Antibody changes against a RelE/ParE family protein

The target is a RelE/ParE family plasmid stabilization system protein from Lachnospiraceae: MIYNIISTEEMEILLDECIRYLIFKLKNKGAAQHLLEGVSQIYDMLETNPYVYKISQDYFMKSFEYHEAKVTGMDYVIIYKIVDKNVYILGIFHTLENYENKIRLFWKKDIF

The starting Fv, numbered sequentially along each chain: VH: EVQLVESGGGLVQPGGSLRLSCAASGFNISSHKMSWVRQAPGKGLEWVSVIRSDGRTYYADSVKGRFTISRHNSKNTLYLQMNSLRAEDTAVYYCARFNHYASVWGQGTTVTVSS VL: DIVMTQSPSFLSASVGDRVTITCRASQGVILTFLAWYQQKPGKAPKLLIYASVLLRSGVPSRFSGSGSGTEFTLTISSLQPEDFATYYCQQSFRRRRWTFGQGTKLEIK

The two are predicted to dock like this:
């Protein structure tokens, strides 16, 4: 079964913030390139196998059935939700930030 | 081996209609933004239209109301229906896939609108 | 819409020269949606630089990009005969609307 991958506007903004940090704060273009490639690999996986990444253990995100996909070899996580044949990519975060709390405080409604 | 191949270009009179096709292989067009971009002879690139993975469509002001972008997901094919054609629509029309780190372009198909 | 204005529109240079092409946006552009393309006559455009500063695989290292916000540059550090082409900047931010700069035609003296 093939799923339609829908990148939300919030995901695009958050990804840009990650890339800007890697390029300008960390001076690491290689990491930025690796992150963009890793995101693409997750998108490809989700097209055919969106249930391969488990639902978040955070009680709030679990209640909305949000899944967490970690970027291989990097400390970044993609948050997504499956609705019928659509996979909504909701955001990307560094795994060391308190993203569960950010989502709870700022995503009080379903954002798609 | 991601590939896009346009077809359906040709000579048409002003006021006429033409439908362009773009066959995609190596990826699923329903999961990507798909665009038409045109280039008039001796001119720069002009974005024409986009269809998002969610099916929403957007058009440049110069073609809005006359052109319709669509897709057939099981055929993996993108379309551009062009109605009420004008001389200024004369161009090579490219089909393109864009994302935040890459783009894929077809070879283009030529549309000539002339009396 | 965002208007992308390139300068110069035309540039004549010699092999070995350092060439700089500037692209100015009418409003701020998100870094990850800024790209540079090379187009040779009769060919589809080819992506050189994505995310303003990242070099696409297979593109020679003499090409580089810089800038953020509203001003971006493409630099060729030592011009080669095969770099004879037209160059476009492009943005694709917000509502998936795309705009290209008007192009910079680079000719070899």
């Amino acid at each position: 079964m093939i799923y339609n991958i829908i990148s939300t506007e919030e995901m695009e903004i958050l990804l840009d913030e990650c890339i800007r940090y890697l390029i300008f704060k960390l001076k690491n273009k290689g990491a930025a390139q690796h992150l963009l490639e890793g995101v693409s690999q997750i998108y490809d996986m989700l097209e055919t196998n969106p249930y391969v990444y488990k639902i978040s253990q955070d009680y709030f995100m679990k209640s909305f059935e949000y899944h967490e996909a970690k970027v291989t070899g990097m400390d970044y996580v993609i948050i997504y939700k499956i609705v019928d044949k659509n996979v909504y990519i909701l955001g990307i975060f560094h795994t060391l930030e308190n993203y569960e709390n950010k989502i709870r405080l700022f995503w009080k409604k379903d954002i798609f | 081996e991601v590939q896009l191949v346009e077809s359906g270009g040709g000579l048409v009179q002003p006021g006429g209609s033409l439908r362009l096709s773009c066959a995609a292989s190596g990826f699923n067009i329903s999961s990507h933004k798909m665009s038409w971009v045109r280039q008039a002879p001796g001119k720069g690139l002009e974005w024409v239209s986009v269809i998002r993975s969610d099916g929403r469509t957007y058009y440049a002001d110069s073609v809005k109301g006359r052109f319709t972008i669509s897709r057939h997901n099981s055929k993996n094919t993108l379309y551009l229906q062009m109605n009420s054609l004008r001389a200024e629509d004369t161009a090579v029309y490219y089909c393109a896939r864009f994302n935040h780190y890459a783009s894929v372009w077809g070879q283009g198909t030529t549309v000539t609108v002339s009396s | 819409d965002i208007v992308m204005t390139q300068s110069p529109s035309f540039l004549s240079a010699s092999v070995g020269d350092r060439v700089t092409i500037t692209c100015r946006a009418s409003q701020g552009v998100i870094l990850t949606f800024l790209a540079w393309y090379q187009q040779k006559p009769g060919k589809a455009p080819k992506l050189l630089i994505y995310a303003s500063v990242l070099l696409r695989s297979g593109v020679p290292s003499r090409f580089s990009g810089s800038g953020s916000g509203t001003e971006f540059t493409l630099t060729i550090s030592s011009l080669q005969p095969e770099d004879f082409a037209t160059y476009y900047c492009q943005q694709s931010f917000r509502r998936r609307r795309w705009t290209f700069g008007q192009g910079t035609k680079l000719e070899i003296k």

All structures and outcomes here are computed, not measured, and real binding may differ.

1. VH Asp54 (CDR-H2) packs on target Ile6, and VL Leu54 (CDR-L2) on target Lys29 and Gln33. Does VH D54Y + VL L54I leave predicted binding better or worse than the reference, the best design so far? Worse. The complex cannot be placed reliably; either the bulky ring or the differently branched isoleucine may fit poorly.

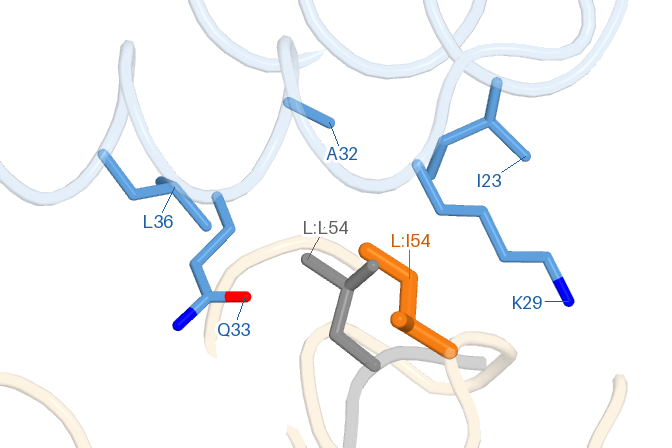
VL L54I near target Lys29 and Gln33, with the old side chain gray, the new one orange and the target blue. Dashes in these pictures mark polar contacts in a single prediction; the text counts only contacts that most of the models share.

2. VH Ser30 (CDR-H1) hydrogen-bonds to target Asn4, while VL Thr32 (CDR-L1) bonds to target Asp16 through backbone and side chain. Is VH S30T + VL T32N predicted to help, or is it a liability? It's a serious liability, with no dependable pose. Both new residues can form hydrogen bonds, so geometry may be the problem.

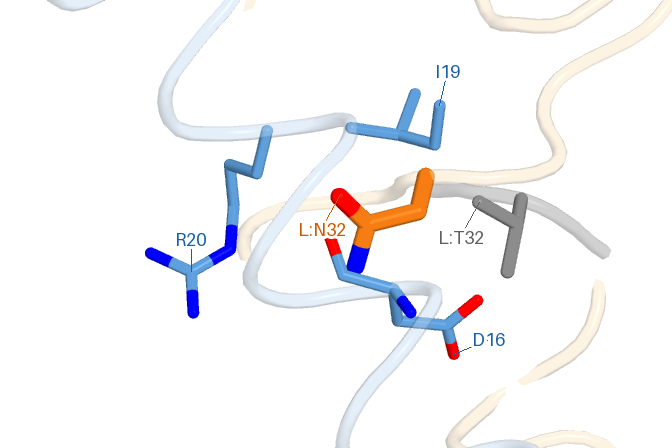
VL T32N near target Asp16, Ile19 and Arg20.

3. VH Tyr101 (CDR-H3) hydrogen-bonds to target Ser40, and VL Leu54 rests on target Lys29 and Gln33. Does VH Y101R + VL L54V improve modelled complementarity? No, predicted binding worsens sharply. With the pose uncertain, neither the added charge nor the shorter side chain can be singled out.

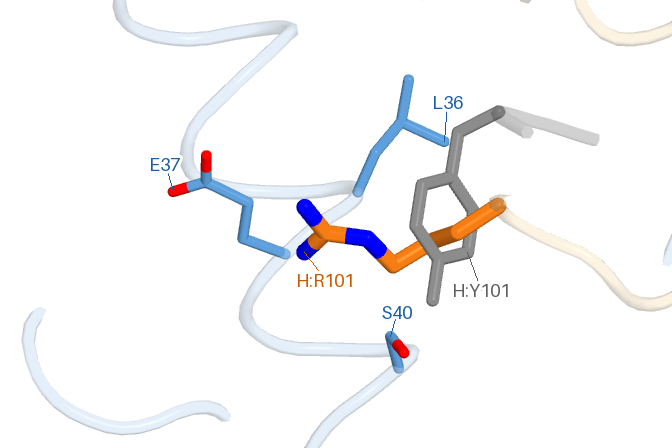
VH Y101R near target Leu36, Glu37 and Ser40.

4. VL Phe33 (CDR-L1) packs on target Glu12 and VL Leu54 on target Lys29 and Gln33; VL Arg96 (CDR-L3) has no steady contact. Is VL F33V + L54Q + R96W expected to bind better or worse? Much worse. No clear complex emerges, possibly because two nonpolar packing surfaces shrink together.

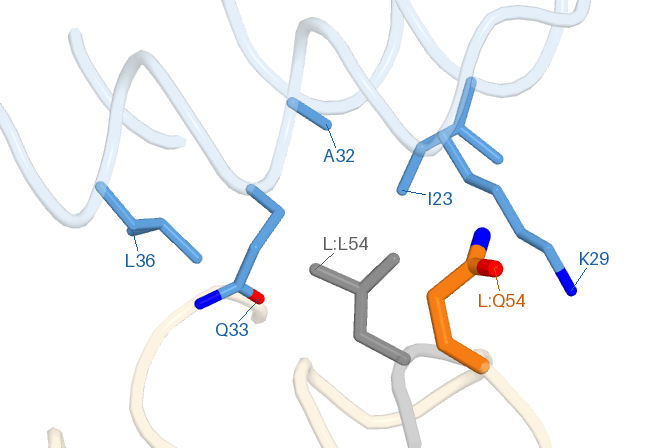
VL L54Q near target Lys29, Ala32 and Gln33.

5. VH Ser31 (CDR-H1) hydrogen-bonds to target Glu47 and the backbone of target Tyr3 and Ile5. VL Leu31 (CDR-L1) contacts target Asp16 and Phe24, and VL Leu54 target Lys29 and Gln33. Is VH S31P + VL L31F + L54V a predicted gain or a liability? A major liability, leaving the pose unresolved. Proline's lack of hydrogen-bond donors may contribute.

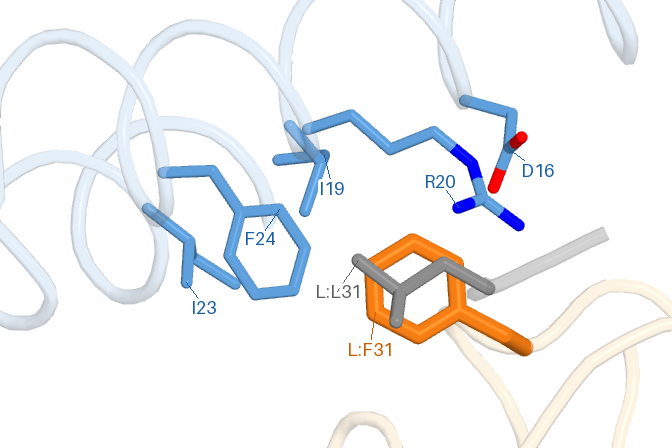
VL L31F near target Asp16, Arg20 and Phe24.

6. VH His32 (CDR-H1) grazes target Glu47, and VL Ile30 (CDR-L1) packs on target Asp16. Does VH H32R + VL I30R improve the modelled fit? Yes, predicted binding improves, and this becomes the reference. VH Arg32 forms salt bridges with target Asp44 and Glu47, and VL Arg30 with target Asp16. VL Arg94 also pairs with target Glu9, and VL Phe93 meets target Ile13. Matching these acidic helices with positive charge probably outweighs the hydrogen bonds lost to target Tyr3 and Ser40.

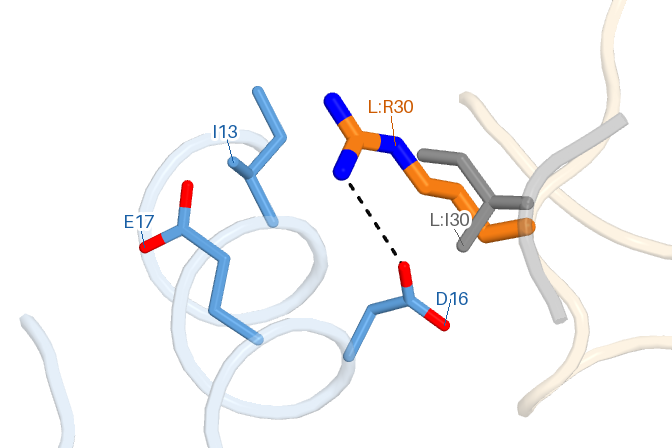
VL I30R near target Ile13, Asp16 and Glu17.

7. VH Thr57 (CDR-H2) has no steady target contact. Does VH T57I make predicted binding better or worse? Worse. Isoleucine makes no lasting contact either. Distant contacts shift, with VL Leu31 losing its backbone bond to target Asp16, but nothing local explains the result.

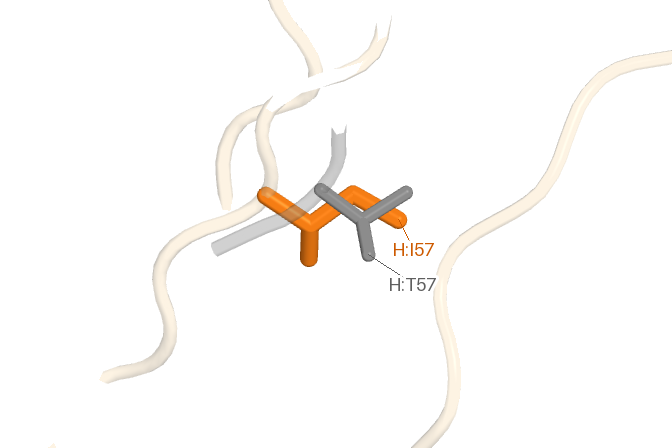
VH T57I, with no target residue close enough to draw.

8. VH Ser31 hydrogen-bonds to target Glu47, and VH Ser53 (CDR-H2) to the backbone of target Ile5. Should VH S31P + S53D improve binding, or be a liability? It's a predicted liability. Proline only packs on target Glu47, aspartate merely brushes the target strand, and the salt bridges of VL Arg30 and Arg94 disappear. The missing hydroxyl at VH 31 or the new charge beside the strand may be responsible.

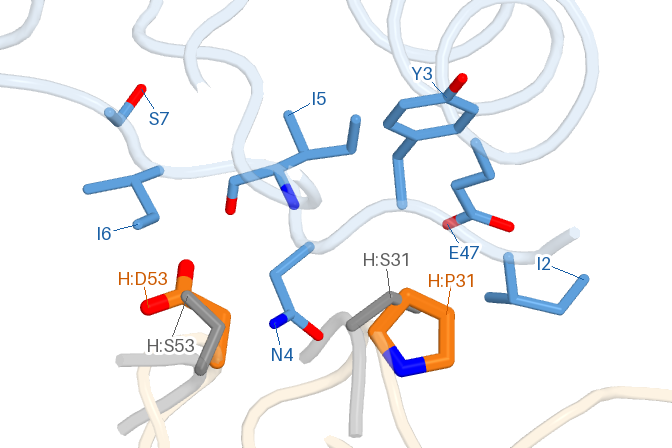
VH S31P + S53D near target Asn4, Ile5 and Glu47.

9. VH Ser30 now only skims target Asn4, while VH Ser31 bonds to target Glu47. Does VH S30H + S31E improve predicted complementarity? No, modelled binding falls steeply and no pose is trustworthy. Glutamate may repel target Glu47, and both larger residues may crowd the strand.

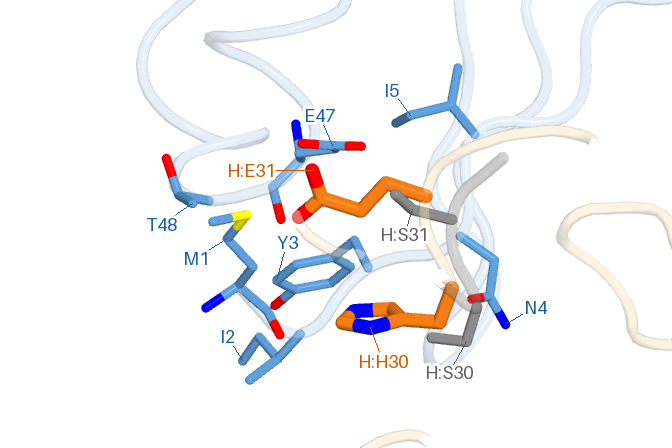
VH S30H + S31E, laid onto the reference pose, near target Asn4, Ile5 and Glu47.

10. VH Arg32 pairs with target Asp44 and Glu47, and framework VL Tyr50 packs on target Leu36. Is binding expected to be better or worse with VH R32L + VL Y50D? Far worse, without a reliable pose. Leucine cannot form salt bridges, and aspartate is a poor neighbor for a nonpolar side chain; either could matter.

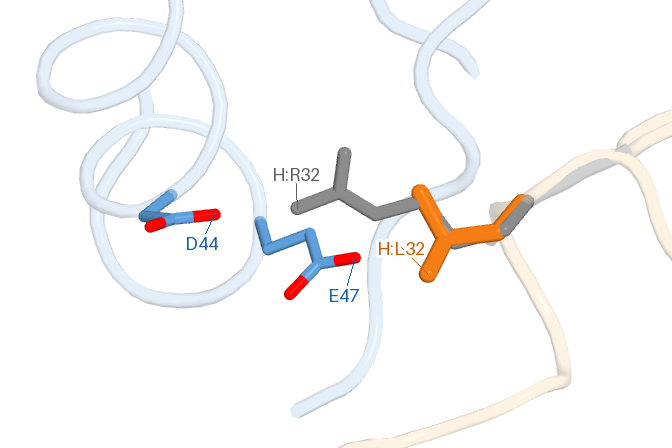
VH R32L, laid onto the reference pose, near target Asp44 and Glu47.

11. VH Ser53 packs on target Asn4 and bonds to the backbone of target Ile5. VL Arg94 (CDR-L3) contacts target Glu9 and Glu12. Does VH S53A + VL R94N help predicted binding, or is it a liability? It helps, giving a new reference. Alanine retains only the packing, asparagine has no steady partner, and VL Arg30 loses its salt bridge. These contacts do not explain the gain.

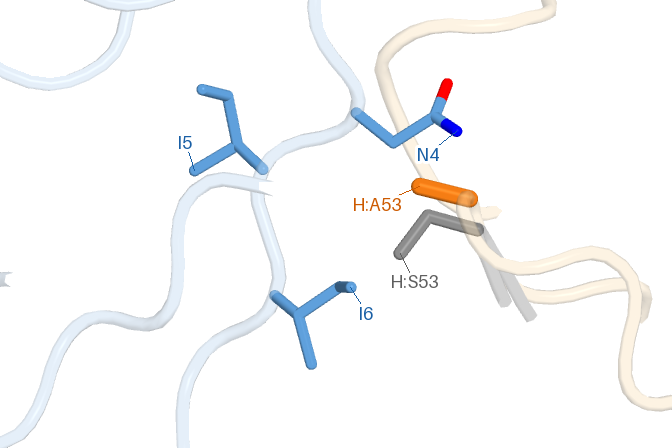
VH S53A near target Asn4, Ile5 and Ile6.

12. VH Ser31 bonds to target Ile5 and Glu47, VH Arg32 pairs with target Asp44, and VL Tyr50 covers target Leu36. Does VH S31G + R32S + VL Y50R make a better modelled match? No, expected binding drops greatly and the placement becomes uncertain. Removing the hydroxyl, salt bridge and aromatic ring together probably costs too much.

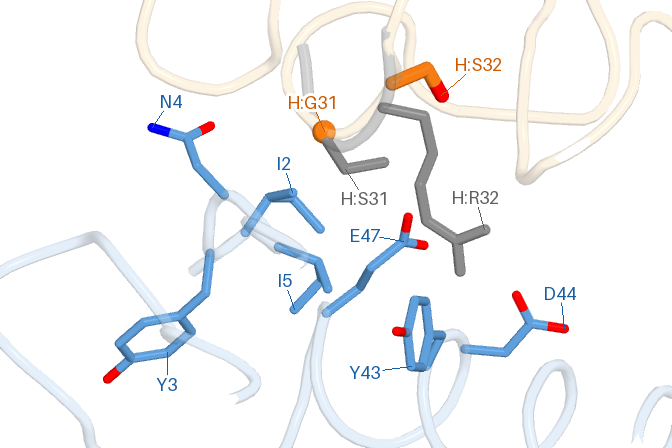
VH S31G + R32S near target Ile5, Asp44 and Glu47.

13. VH Asp54 lies against target Ile6. Does VH D54Y alone leave predicted binding better or worse? Much worse. Tyrosine finds no steady contact, and VH Tyr101 loses its packing on target Glu37. The ring seems poorly accommodated, which may also account for trial 1.

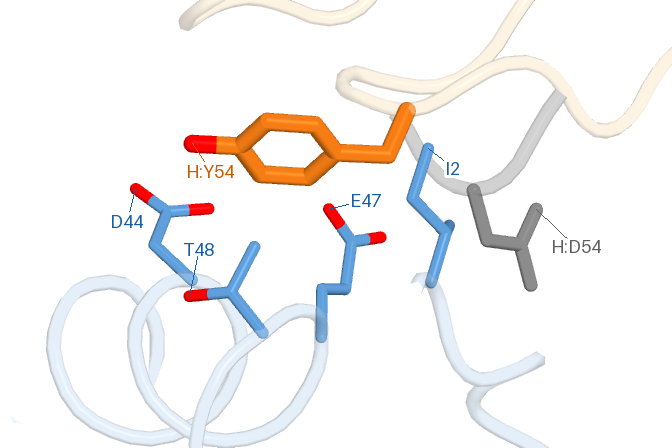
VH D54Y, with the reference laid onto the new pose, near target Ile2, Asp44 and Glu47.

14. VH Tyr101 packs on target Leu36, Glu37 and Ser40. Is VH Y101N expected to improve binding, or to be a liability? It improves predicted binding and is carried forward. Asparagine hardly reaches that helix, but VL Arg30 regains its salt bridge to target Asp16, and VL Phe93 packs on target Glu9 and Glu12. A smaller residue may let VL settle more closely.

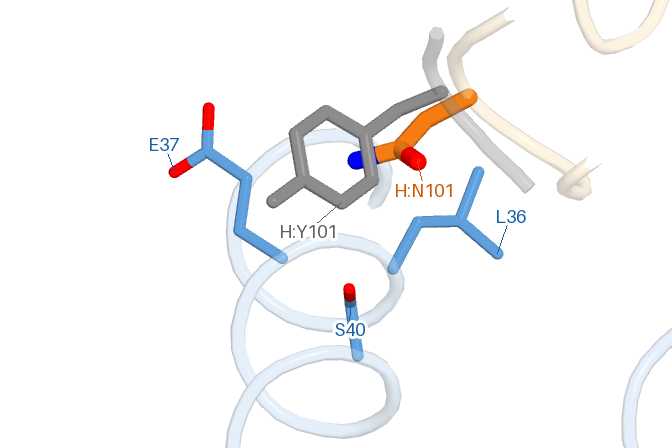
VH Y101N near target Leu36, Glu37 and Ser40.

15. VH Asn28 (CDR-H1) touches target Ile2, VH Ser103 (CDR-H3) has no steady contact, and VL Val53 (CDR-L2) packs on target Ile23 and Lys29. Does VH N28S + S103A + VL V53L improve modelled complementarity? Yes, predicted binding improves, and all three are kept. Their partners stay the same, but VH Ser30 bonds to target Asn4, and VH Arg32 and Ala53 pack on target Ile5 and Ile6. VH His100 leaves target Leu36. Closer seating on the strand or fuller packing by leucine could explain the gain.

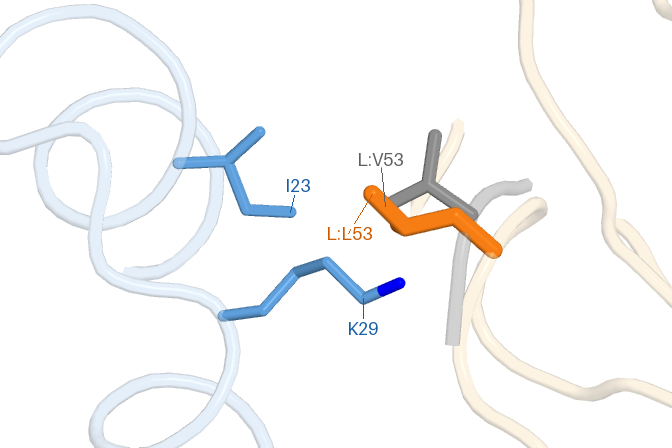
VL V53L near target Ile23 and Lys29.

16. VH Ser30 hydrogen-bonds to target Asn4, and VL Ala51 (CDR-L2) lightly touches target Leu36. Will VH S30L + VL A51P bind better or worse in the prediction? Far worse, with no convincing pose. Leucine cannot supply that side-chain bond, and proline may distort its loop.

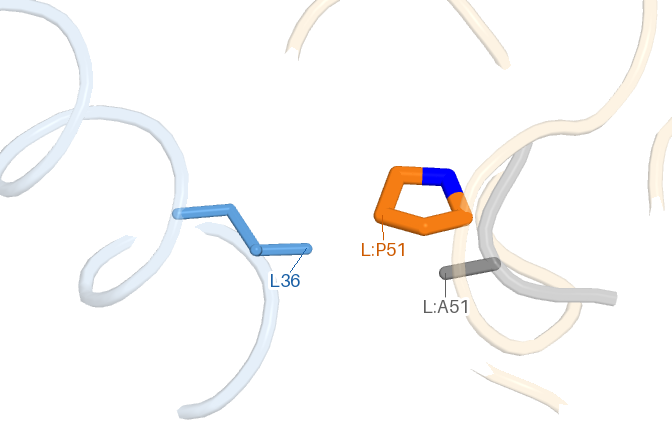
VL A51P near target Leu36.

17. VH Ser28 packs on target Ile2, and VH Asp54 on target Ile6. Is VH S28T + D54F a modelled improvement or a liability? A large liability. Both contacts persist and VH Asn101 gains a bond to target Ser40, but VH Ser30, Ser31 and Arg32 lose contacts with target Asn4 and Ile5. Given trial 13, the ring is the likelier cause, perhaps by displacing CDR-H1.

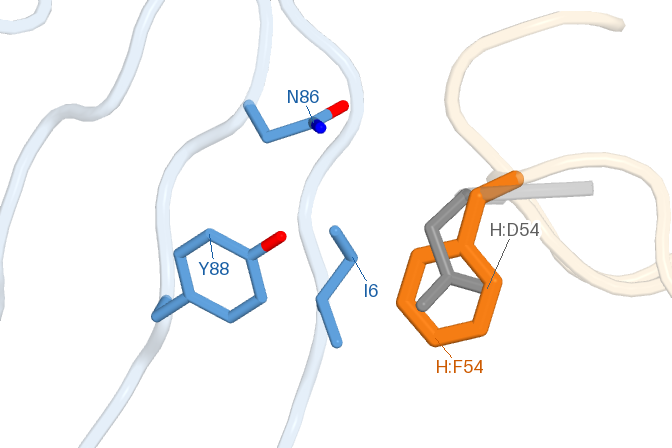
VH D54F near target Ile6, Asn86 and Tyr88.

The best design comes from trial 15 and carries VH N28S + H32R + S53A + Y101N + S103A and VL I30R + V53L + R94N. It has a confidently modelled interface and is predicted to bind far better than the start: VH: EVQLVESGGGLVQPGGSLRLSCAASGFSISSRKMSWVRQAPGKGLEWVSVIRADGRTYYADSVKGRFTISRHNSKNTLYLQMNSLRAEDTAVYYCARFNHNAAVWGQGTTVTVSS VL: DIVMTQSPSFLSASVGDRVTITCRASQGVRLTFLAWYQQKPGKAPKLLIYASLLLRSGVPSRFSGSGSGTEFTLTISSLQPEDFATYYCQQSFNRRRWTFGQGTKLEIK

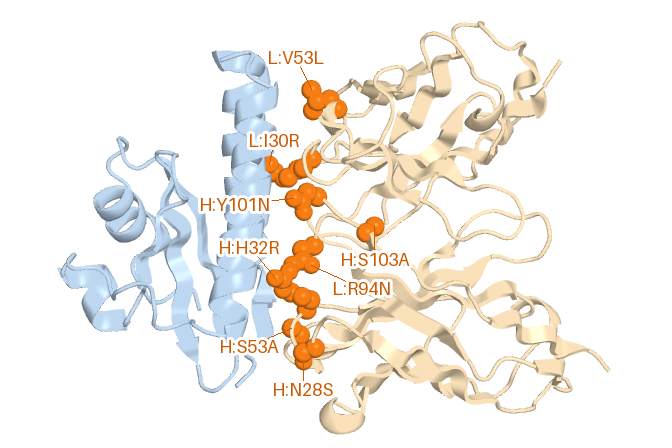
The final complex, with the target pale blue, the binder pale orange and changed side chains as orange spheres.

The predictions favor small residues along the target's first strand: VH Ser30 bonding to target Asn4, VH Ser31 to target Ile5 and Glu47, and VH Ala53 and Asp54 against target Ile6. They favor positive charge facing the acidic helices, with VH Arg32 at target Asp44 and Glu47, VL Arg30 at target Asp16 and VL Arg95 at target Glu9. VL Thr32 adds hydrogen bonds to target Asp16.

Nonpolar and aromatic side chains complete the modelled interface: VL Leu31 on target Phe24, VL Phe33 and Phe93 around target Glu12, VL Tyr50 on target Leu36, and VL Leu53 and Leu54 around target Lys29.

Single changes support asparagine over tyrosine at VH 101 and argue against tyrosine at VH 54 and isoleucine at VH 57. The predictions also discourage phenylalanine at VH 54 and replacing VH Ser30, Ser31 or Arg32, or VL Tyr50 or Leu54, although those changes appear only in combinations.